The target is a Pseudomonadota protein containing the C-terminal domain of the transcription elongation factors GreA/GreB.

Target sequence: MATTTLDERLLSELDHVRLSALVRRNPTAADGPLERLLDGASTVPPCDVPPDIVTMHSQVQVADPTTGERSLLILAYPTEADPATGRVSVLSPVGVALLGLRVGETASWTTPDGRHHGARVEAIPYQPEASGDHTG

The site combines hydrophobic strand residues and several prolines with scattered polar and acidic side chains. The starting design was a 66-residue minibinder that met it with strands and their connecting loops.

Starting sequence: MIEIRAKVVAIVRIAGLIYVKIRDEDGNEYWAIHLKKPIDLEKDDRYRFVLFEYNGMLYIKSYYPD

Modelled complex:
């Protein structure tokens, strides 16, 4: 079992490189939560990512810790995002909050209107790294 | 802030957030997050949207029937 703190996220080296490039290309993401996450993250090679860690393109089952409402989503880059098919951008509040979390952990975030939200990672039905998918 | 005239193409709820897809008069499509409740936007209706960008995502600040 990989060991991480609640203050530190674990990412694949590939995801970290690609997401750092994304932040550089998106000035409105500068100094935002994704950049802060990347600055504090630990990285491992893709083949060493534990199967219970949320990675880019993972399918993730989450639940609202207060209401129990469940959602299934796929973490995606902004150009791939399509909420109609469950693909949420990593720049969205829920997307950045889930990246690098482990099954059983809960993310929380605040939207621009000041409201608090949360999501507990219940399962990762598909993780590219566990499936041997090297395209990410 | 940006004001555009657009039609609502889709409305989707994921993890407590409301995502709204809108199509402007030039055919460009955008996803934006709608924070206010209750939602009274209707698919296929046209509105004038006031949008803002925050941390790389678009949000609906306000809208008016068009």
């Amino acid at each position: 079992m990989a060991t991480t703190t609640l203050d530190e996220r674990l990412l694949s080296e590939l995801d970290h490189v690609r997401l750092s490039a994304l932040v550089r290309r998106n000035p409105t993401a500068a100094d935002g939560p994704l950049e802060r996450l990347l600055d504090g993250a630990s990285t491992v090679p893709p083949c060493d990512v534990p199967p219970d860690i949320v990675t880019m393109h993972s399918q993730v089952q989450v639940a609202d810790p207060t209401t129990g409402e469940r959602s299934l989503l796929i973490l995606a880059y902004p150009t791939e995002a399509d909420p109609a098919t469950g693909r949420v951008s990593v720049l969205s509040p829920v997307g950045v909050a889930l990246l690098g979390l482990r099954v059983g952990e809960t993310a929380s975030w605040t939207t621009p209107d000041g409201r608090h939200h949360g999501a507990r990672v219940e399962a990762i039905p598909y993780q590219p790294e566990a499936s041997g998918d090297h395209t990410g | 802030m940006i004001e555009i005239r657009a039609k609502v193409v889709a409305i989707v709820r994921i993890a407590g957030l409301i995502y709204v897809k809108i199509r402007d008069e030039d055919g460009n499509e955008y996803w934006a997050i709608h924070l206010k409740k209750p939602i009274d936007l209707e698919k296929d209706d046209r509105y004038r949207f006031v949008l803002f960008e925050y941390n790389g995502m678009l949000y609906i600040k306000s809208y008016y029937p068009d």

All structures and outcomes here were computed rather than measured, with each effect judged by comparing predicted interfaces. Changed residues always belong to the binder, and their contact partners to the target.

The first step combined Ala15Trp and Ile33Leu. Ala15, in a loop, made a backbone hydrogen bond to Ser71, while Ile33, on the third strand, grazed Pro93. Predicted binding was greatly reduced. Leu33 behaved like isoleucine, but Trp15 spread over Val62, Ala63 and Asp64, while the binder's Arg13 lost its salt bridge to Glu69 and its Ile14 lost Gly86 and Val88. The large ring probably gained contacts by displacing its neighbours.

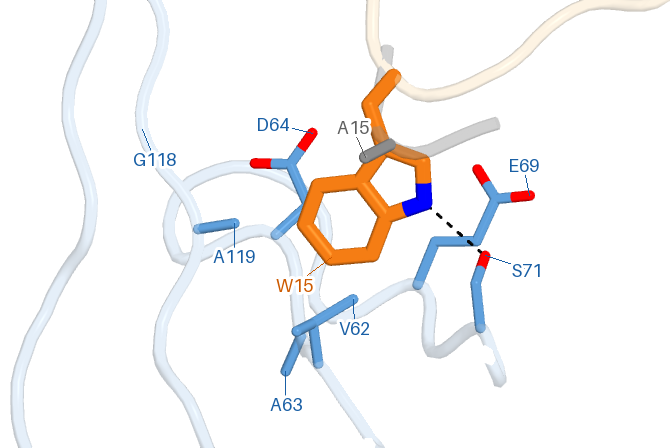
Ala15Trp near the target's Val62, Asp64 and Ser71, with the old side chain gray, the new one orange and target residues blue. Here and below, any dashes link polar atoms that lie close in one sampled model; only those that persist from model to model count as bonds in the text.

Next came Val12Tyr and Gly56Val. Val12, on the first strand, lay against Pro83 and Ala84, and the loop residue Gly56 skimmed Thr28, Ala29 and Leu91. This was a far poorer predicted binder. Tyr12 kept the same partners and Val56 pressed closer to its own, but the binder's Leu17, Trp31 and Leu35 all lost packing. The added bulk may have propped the surfaces apart.

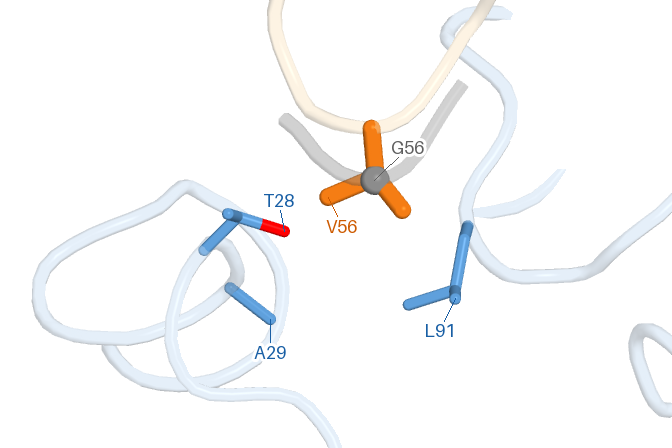
Gly56Val beside the target's Thr28, Ala29 and Leu91.

Met57His and Tyr59Met altered the fifth strand, where Met57 touched Leu91 and Ser92 and Tyr59 rested on Pro112. By the model, the result was much less likely to bind. His57 retained only Ser92, while Met59 still reached Pro112. Aromatic rings stack well on proline, so losing the tyrosine is a plausible cause, though neither change was isolated.

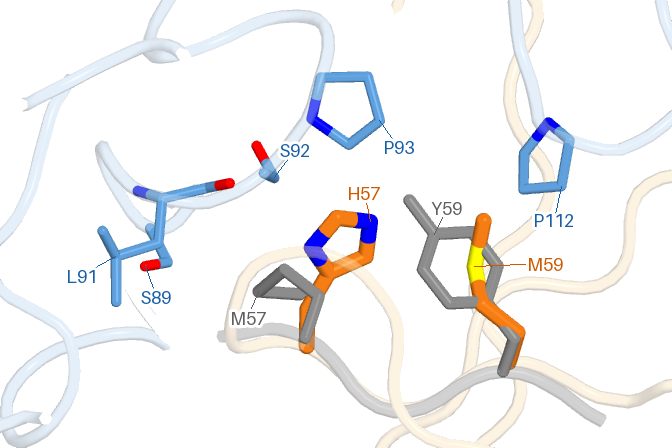
Met57His and Tyr59Met with the target's Leu91, Ser92 and Pro112.

Val12Ala and Arg13Lys changed the valine on Pro83 and Ala84 and the arginine paired with Glu69. Predicted binding was essentially unchanged, and the starting design was kept. Ala12 still touched Pro83 and Lys13 preserved the salt bridge, which suggests that the lost Ala84 contact mattered little.

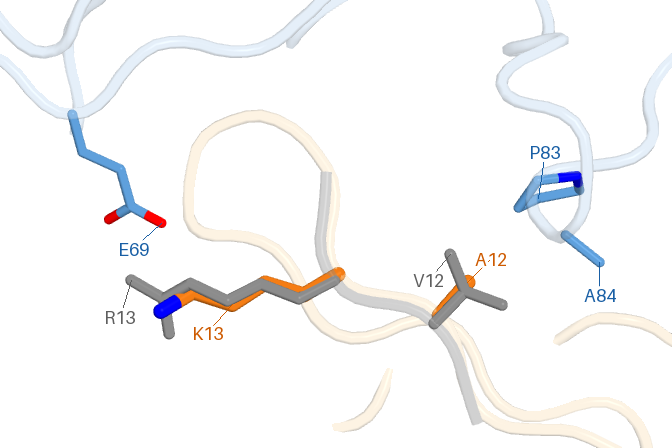
Val12Ala and Arg13Lys with the target's Glu69, Pro83 and Ala84.

Ala15Thr and Gly56Trp replaced the alanine bonded to Ser71 and the glycine near Thr28. The variant was far inferior by the score. Thr15 met Trp109 but lost the Ser71 bond. Trp56 reached across Val23, Asn26 and Leu91 and hydrogen-bonded to Thr28, which lost its bond to the binder's Glu53. Again, larger loop residues seemed to disturb the existing fit.

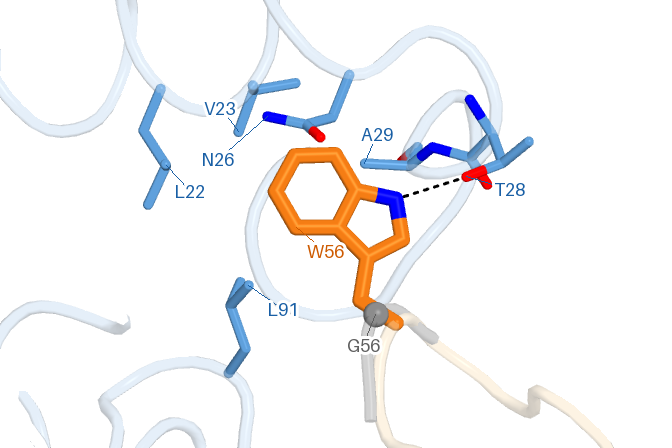
Gly56Trp among the target's Val23, Asn26, Thr28 and Leu91.

The sixth step paired Ala15Tyr, at the Ser71 contact, with Asn55Gln, in the loop lying against Pro33. These changes were expected to reduce affinity sharply. Tyr15 hydrogen-bonded to the backbone of Val62, Ala63 and Ser71, and Gln55 added Gly32 and a backbone bond to Thr28. As with tryptophan, however, the binder's Arg13 and Ile14 lost contacts, hinting that the first strand had been pushed aside.

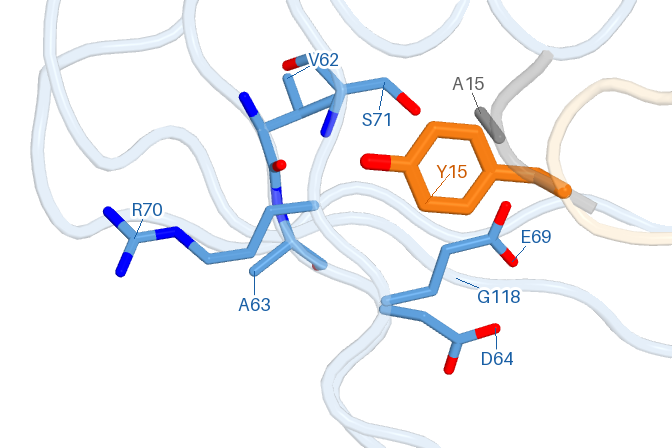
Ala15Tyr near the target's Val62, Ala63, Asp64 and Ser71.

Val12Leu and Ile14His followed. Val12 bordered Pro83 and Ala84, and Ile14 nestled among Leu73, Pro83, Gly86 and Val88. Predicted binding fell steeply, and the model could not place the binder reliably. That left no contacts to interpret, although polar histidine would plausibly suit this hydrophobic patch poorly.

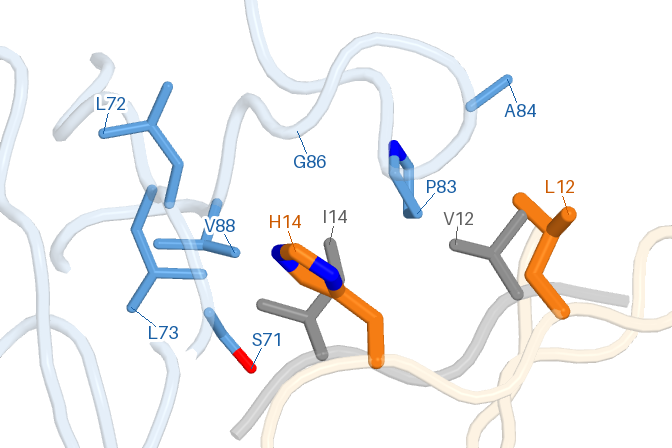
Ile14His and Val12Leu with the target's Leu73, Pro83, Ala84 and Val88.

Trp31Lys and Leu35Tyr changed a third-strand tryptophan covering Pro83 and Ala84 and a loop leucine against Thr111, Pro112 and Asp113. The result was a poorer predicted binder. Tyr35 kept those partners, while Lys31 touched Pro83 and hydrogen-bonded to the Ala81 backbone, and the binder's Lys21 gained a salt bridge to Asp82. Such polar contacts compete with water and may not have repaid the loss of a broad ring.

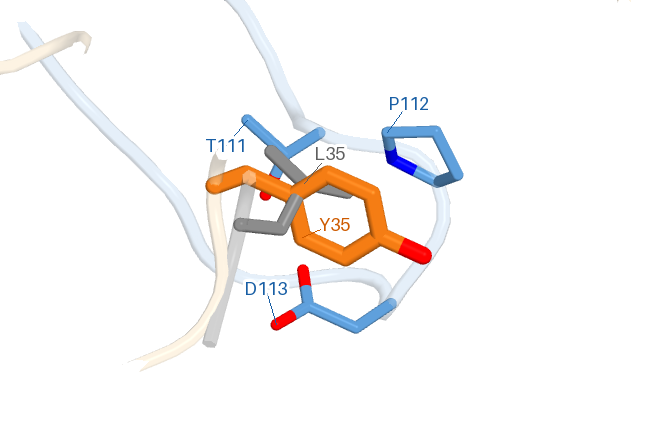
Leu35Tyr beside the target's Thr111, Pro112 and Asp113.

Ala15Glu and Tyr19Arg put charges in place of the alanine at Ser71 and a second-strand tyrosine on Pro83. The model rated this design much less likely to bind and gave no trustworthy arrangement of the complex. The cost of burying charge is one possible reason, but no contacts were available to support it.

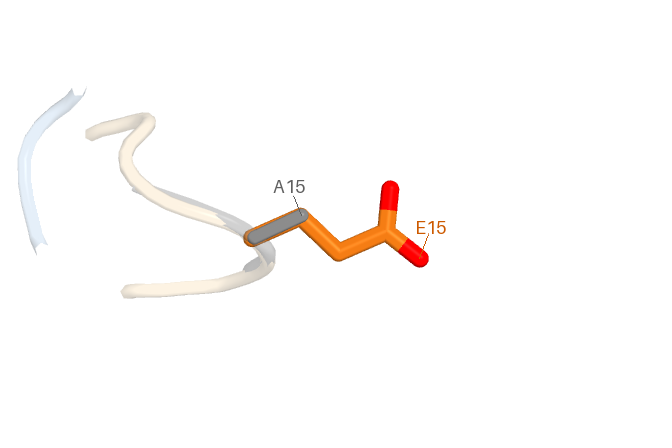
Ala15Glu, with the old binder laid onto the new pose and no target residue near enough to draw.

Arg13Glu and Glu53Arg reversed two charges. Arg13 had paired with Glu69, and Glu53, on the fourth strand, had hydrogen-bonded to Thr28. Predicted binding stayed about level, so the starting design remained the best so far. Glu13 now sat near a like charge and Arg53 had no lasting partner, suggesting that neither original interaction contributed much.

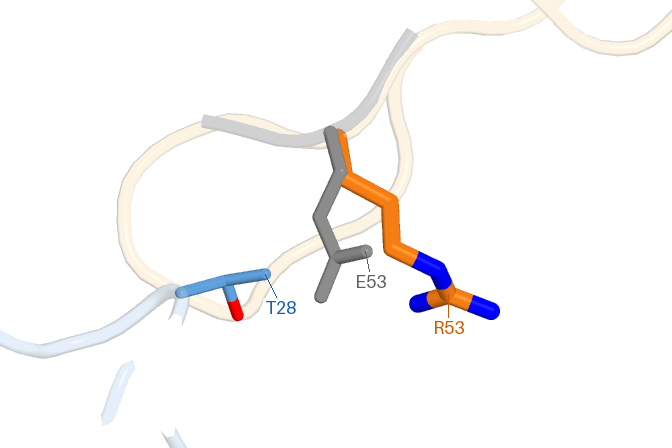
Glu53Arg near the target's Thr28.

The eleventh step introduced Tyr54Val and Met57Gln. Tyr54, on the fourth strand, leaned on Pro112, and Met57 on Leu91 and Ser92. Predicted binding improved, and both changes were carried forward. Val54 only brushed Pro112 and Gln57 kept just Ser92, but the binder's Leu17 moved from Pro93 to Trp109 and its Asn55 gained a backbone bond to Thr28. Less bulk may have let the binder settle differently, though the credit cannot be divided.

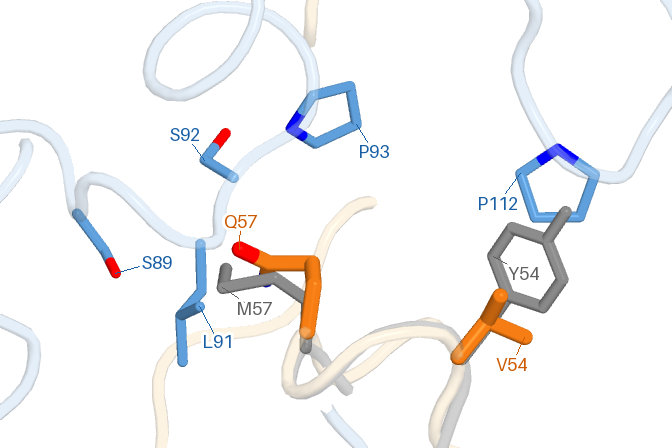
Met57Gln and Tyr54Val with the target's Leu91, Ser92 and Pro112.

On this new background came Val12Ile and Leu17Phe. Val12 still met Pro83 and Ala84, and Leu17, on the second strand, sat against Val94 and Trp109. By the score, the pair was far inferior to the best design so far. Ile12 kept its partners, whereas Phe17 traded Val94 for Thr111 and His117. The binder's Tyr19 also lost a hydrogen bond to Ser92, and its Leu35 lost Pro112. The ring was perhaps too large for leucine's place.

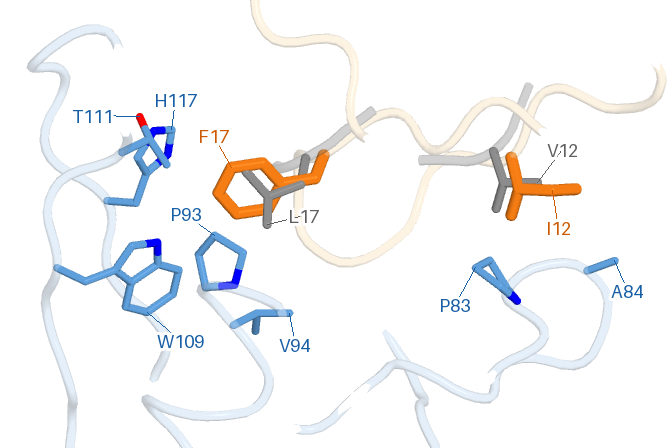
Leu17Phe and Val12Ile with the target's Pro83, Val94, Trp109 and His117.

Arg13Met and Leu17Val changed the partner of Glu69 and the same leucine between Val94 and Trp109. Predicted binding was reduced. Met13 made no consistent contact, and Val17 held Val94 but fell short of Trp109. Since the salt bridge had already appeared dispensable, the shorter residue at 17 was the likelier cause.

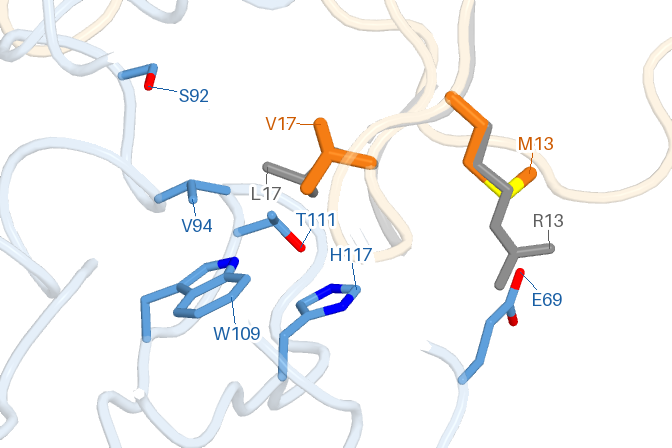
Leu17Val and Arg13Met with the target's Glu69, Val94 and Trp109.

Tyr19Trp and Gln57Met came next. Tyr19 lay on Pro83 and hydrogen-bonded to Ser92, which Gln57 also touched. The variant was a comparable predicted binder and was not adopted. Trp19 extended to Val88 and Val94 and Met57 regained Leu91, but the binder's Val12 lost Ala84 and its Leu17 lost Trp109. Gains and losses may have cancelled.

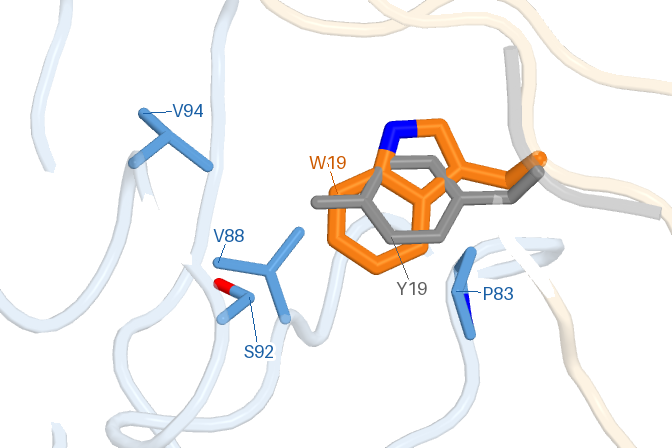
Tyr19Trp among the target's Pro83, Val88, Ser92 and Val94.

Val12Asn and Ile14Leu returned to the valine beside Pro83 and Ala84 and the isoleucine on Leu73, Pro83 and Val88. A large loss of affinity was predicted. Asn12 kept its partners, but Leu14 exchanged Val88 for Gly86, and the binder's Leu17 lost both Val94 and Trp109. Isoleucine's branching may matter as much as its hydrophobicity, although the polar asparagine could share the blame.

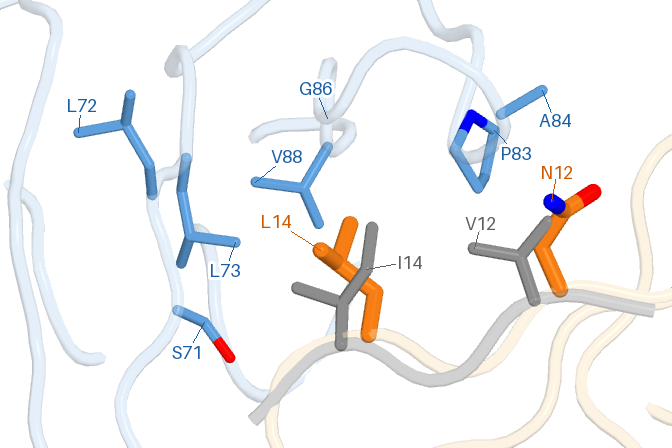
Ile14Leu and Val12Asn with the target's Leu73, Pro83, Gly86 and Val88.

The sixteenth step made Met1Ser and Tyr19Phe. Met1 had no regular contact with the target, while Tyr19 touched Pro83 and bonded to Ser92. This was a better predicted binder and, with both changes, became the best design so far. Ser1 remained uninvolved, and Phe19 kept Pro83 without the hydrogen bond. Position 19 was thus the likelier source, perhaps because stripping water from the hydroxyl had cost more than its bond returned.

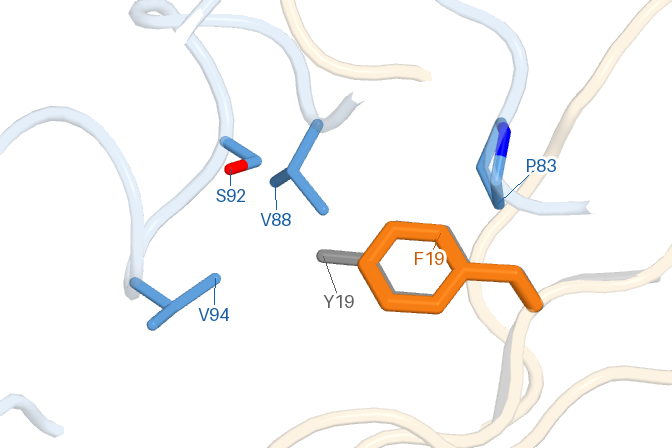
Tyr19Phe among the target's Pro83, Val88, Ser92 and Val94.

Val54Lys and Asn55Asp were then applied. Val54 was in faint contact with Thr28 and Pro112, and Asn55 touched Pro33 and bonded backbone to backbone with Thr28. Predicted binding hardly moved, and neither change was kept. Lys54 reached Pro112, and Asp55 preserved the asparagine's contacts, as might be expected from its similar shape.

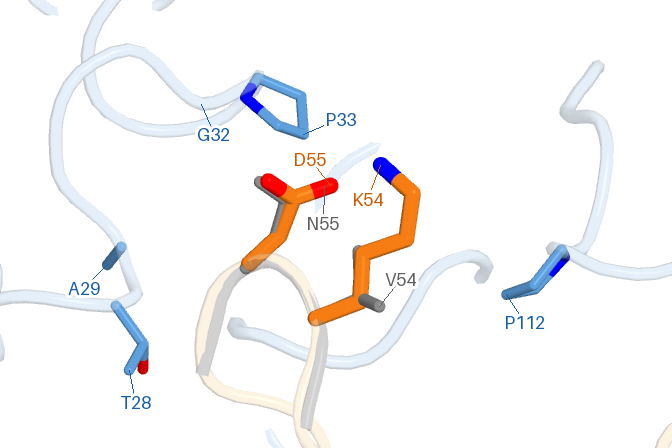
Asn55Asp and Val54Lys with the target's Thr28, Pro33 and Pro112.

Gln57Leu and Tyr59Phe removed polar groups from the residues against Ser92 and Pro112, respectively. By the model, binding became far less likely. Leu57 added Leu91 and Phe59 added Pro93, but the binder's Ile33 lost Pro93, its Glu53 lost packing against Thr28, and its Asn55 lost the backbone bond there. The new packing may have shifted the neighbouring loop, and either change could be responsible.

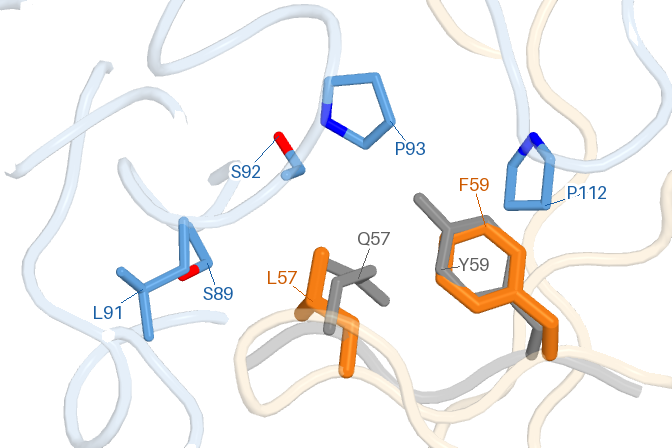
Gln57Leu and Tyr59Phe with the target's Leu91, Ser92, Pro93 and Pro112.

Arg13Ile and Asn55Asp changed the arginine paired with Glu69 and the asparagine at Thr28 and Pro33. The variant was about equal by the score and was set aside. Ile13 found no stable partner and Asp55 kept the existing contacts, again suggesting that the salt bridge was optional.

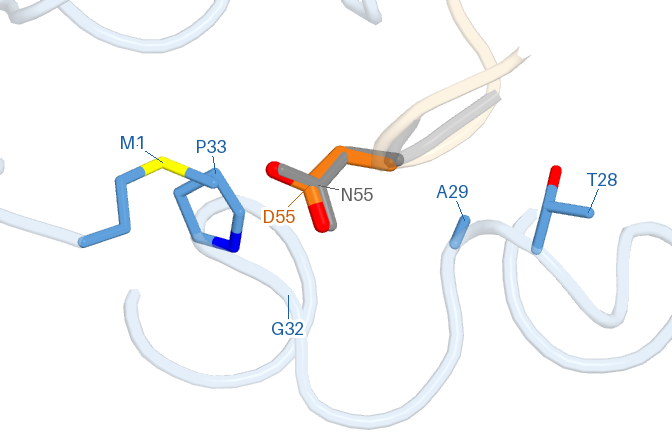
Asn55Asp near the target's Thr28, Ala29, Gly32 and Pro33.

The overall best design came from the sixteenth step and carried Met1Ser, Tyr19Phe, Tyr54Val and Met57Gln. It was a far better predicted binder than the start, with a confidently modelled interface.

Final sequence: SIEIRAKVVAIVRIAGLIFVKIRDEDGNEYWAIHLKKPIDLEKDDRYRFVLFEVNGQLYIKSYYPD

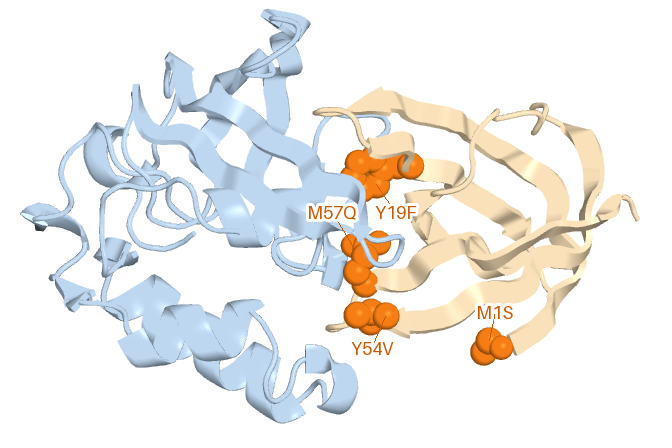
The final complex, with the target pale blue, the binder pale orange and side chains that differ from the start as orange spheres.

Because changes always came in pairs, preferences at single positions remain inferences. The predictions favor a closely fitted hydrophobic centre on the binder: isoleucine at 14 against the target's Leu73, Pro83 and Val88, leucine at 17 against Val94 and Trp109, and aromatic rings at 19 and 31 on Pro83, preferably phenylalanine and tryptophan. Around the target's Pro112, they favor keeping the binder's Leu35 and Tyr59 beside the untested Phe52, together with valine at 54 and, against the target's Ser92, glutamine at 57.

They also favor small loop residues, alanine at 15 and glycine at 56, which allow backbone hydrogen bonds to the target's Ser71 and Thr28. Binder positions 13, 53, 54 and 55 tolerated altered charge, and 12 accepted valine or alanine. The predictions argue against enlarging 15 or 56, reshaping 14 or 17, and replacing the rings on Pro83 with charged side chains, even when such changes create new contacts.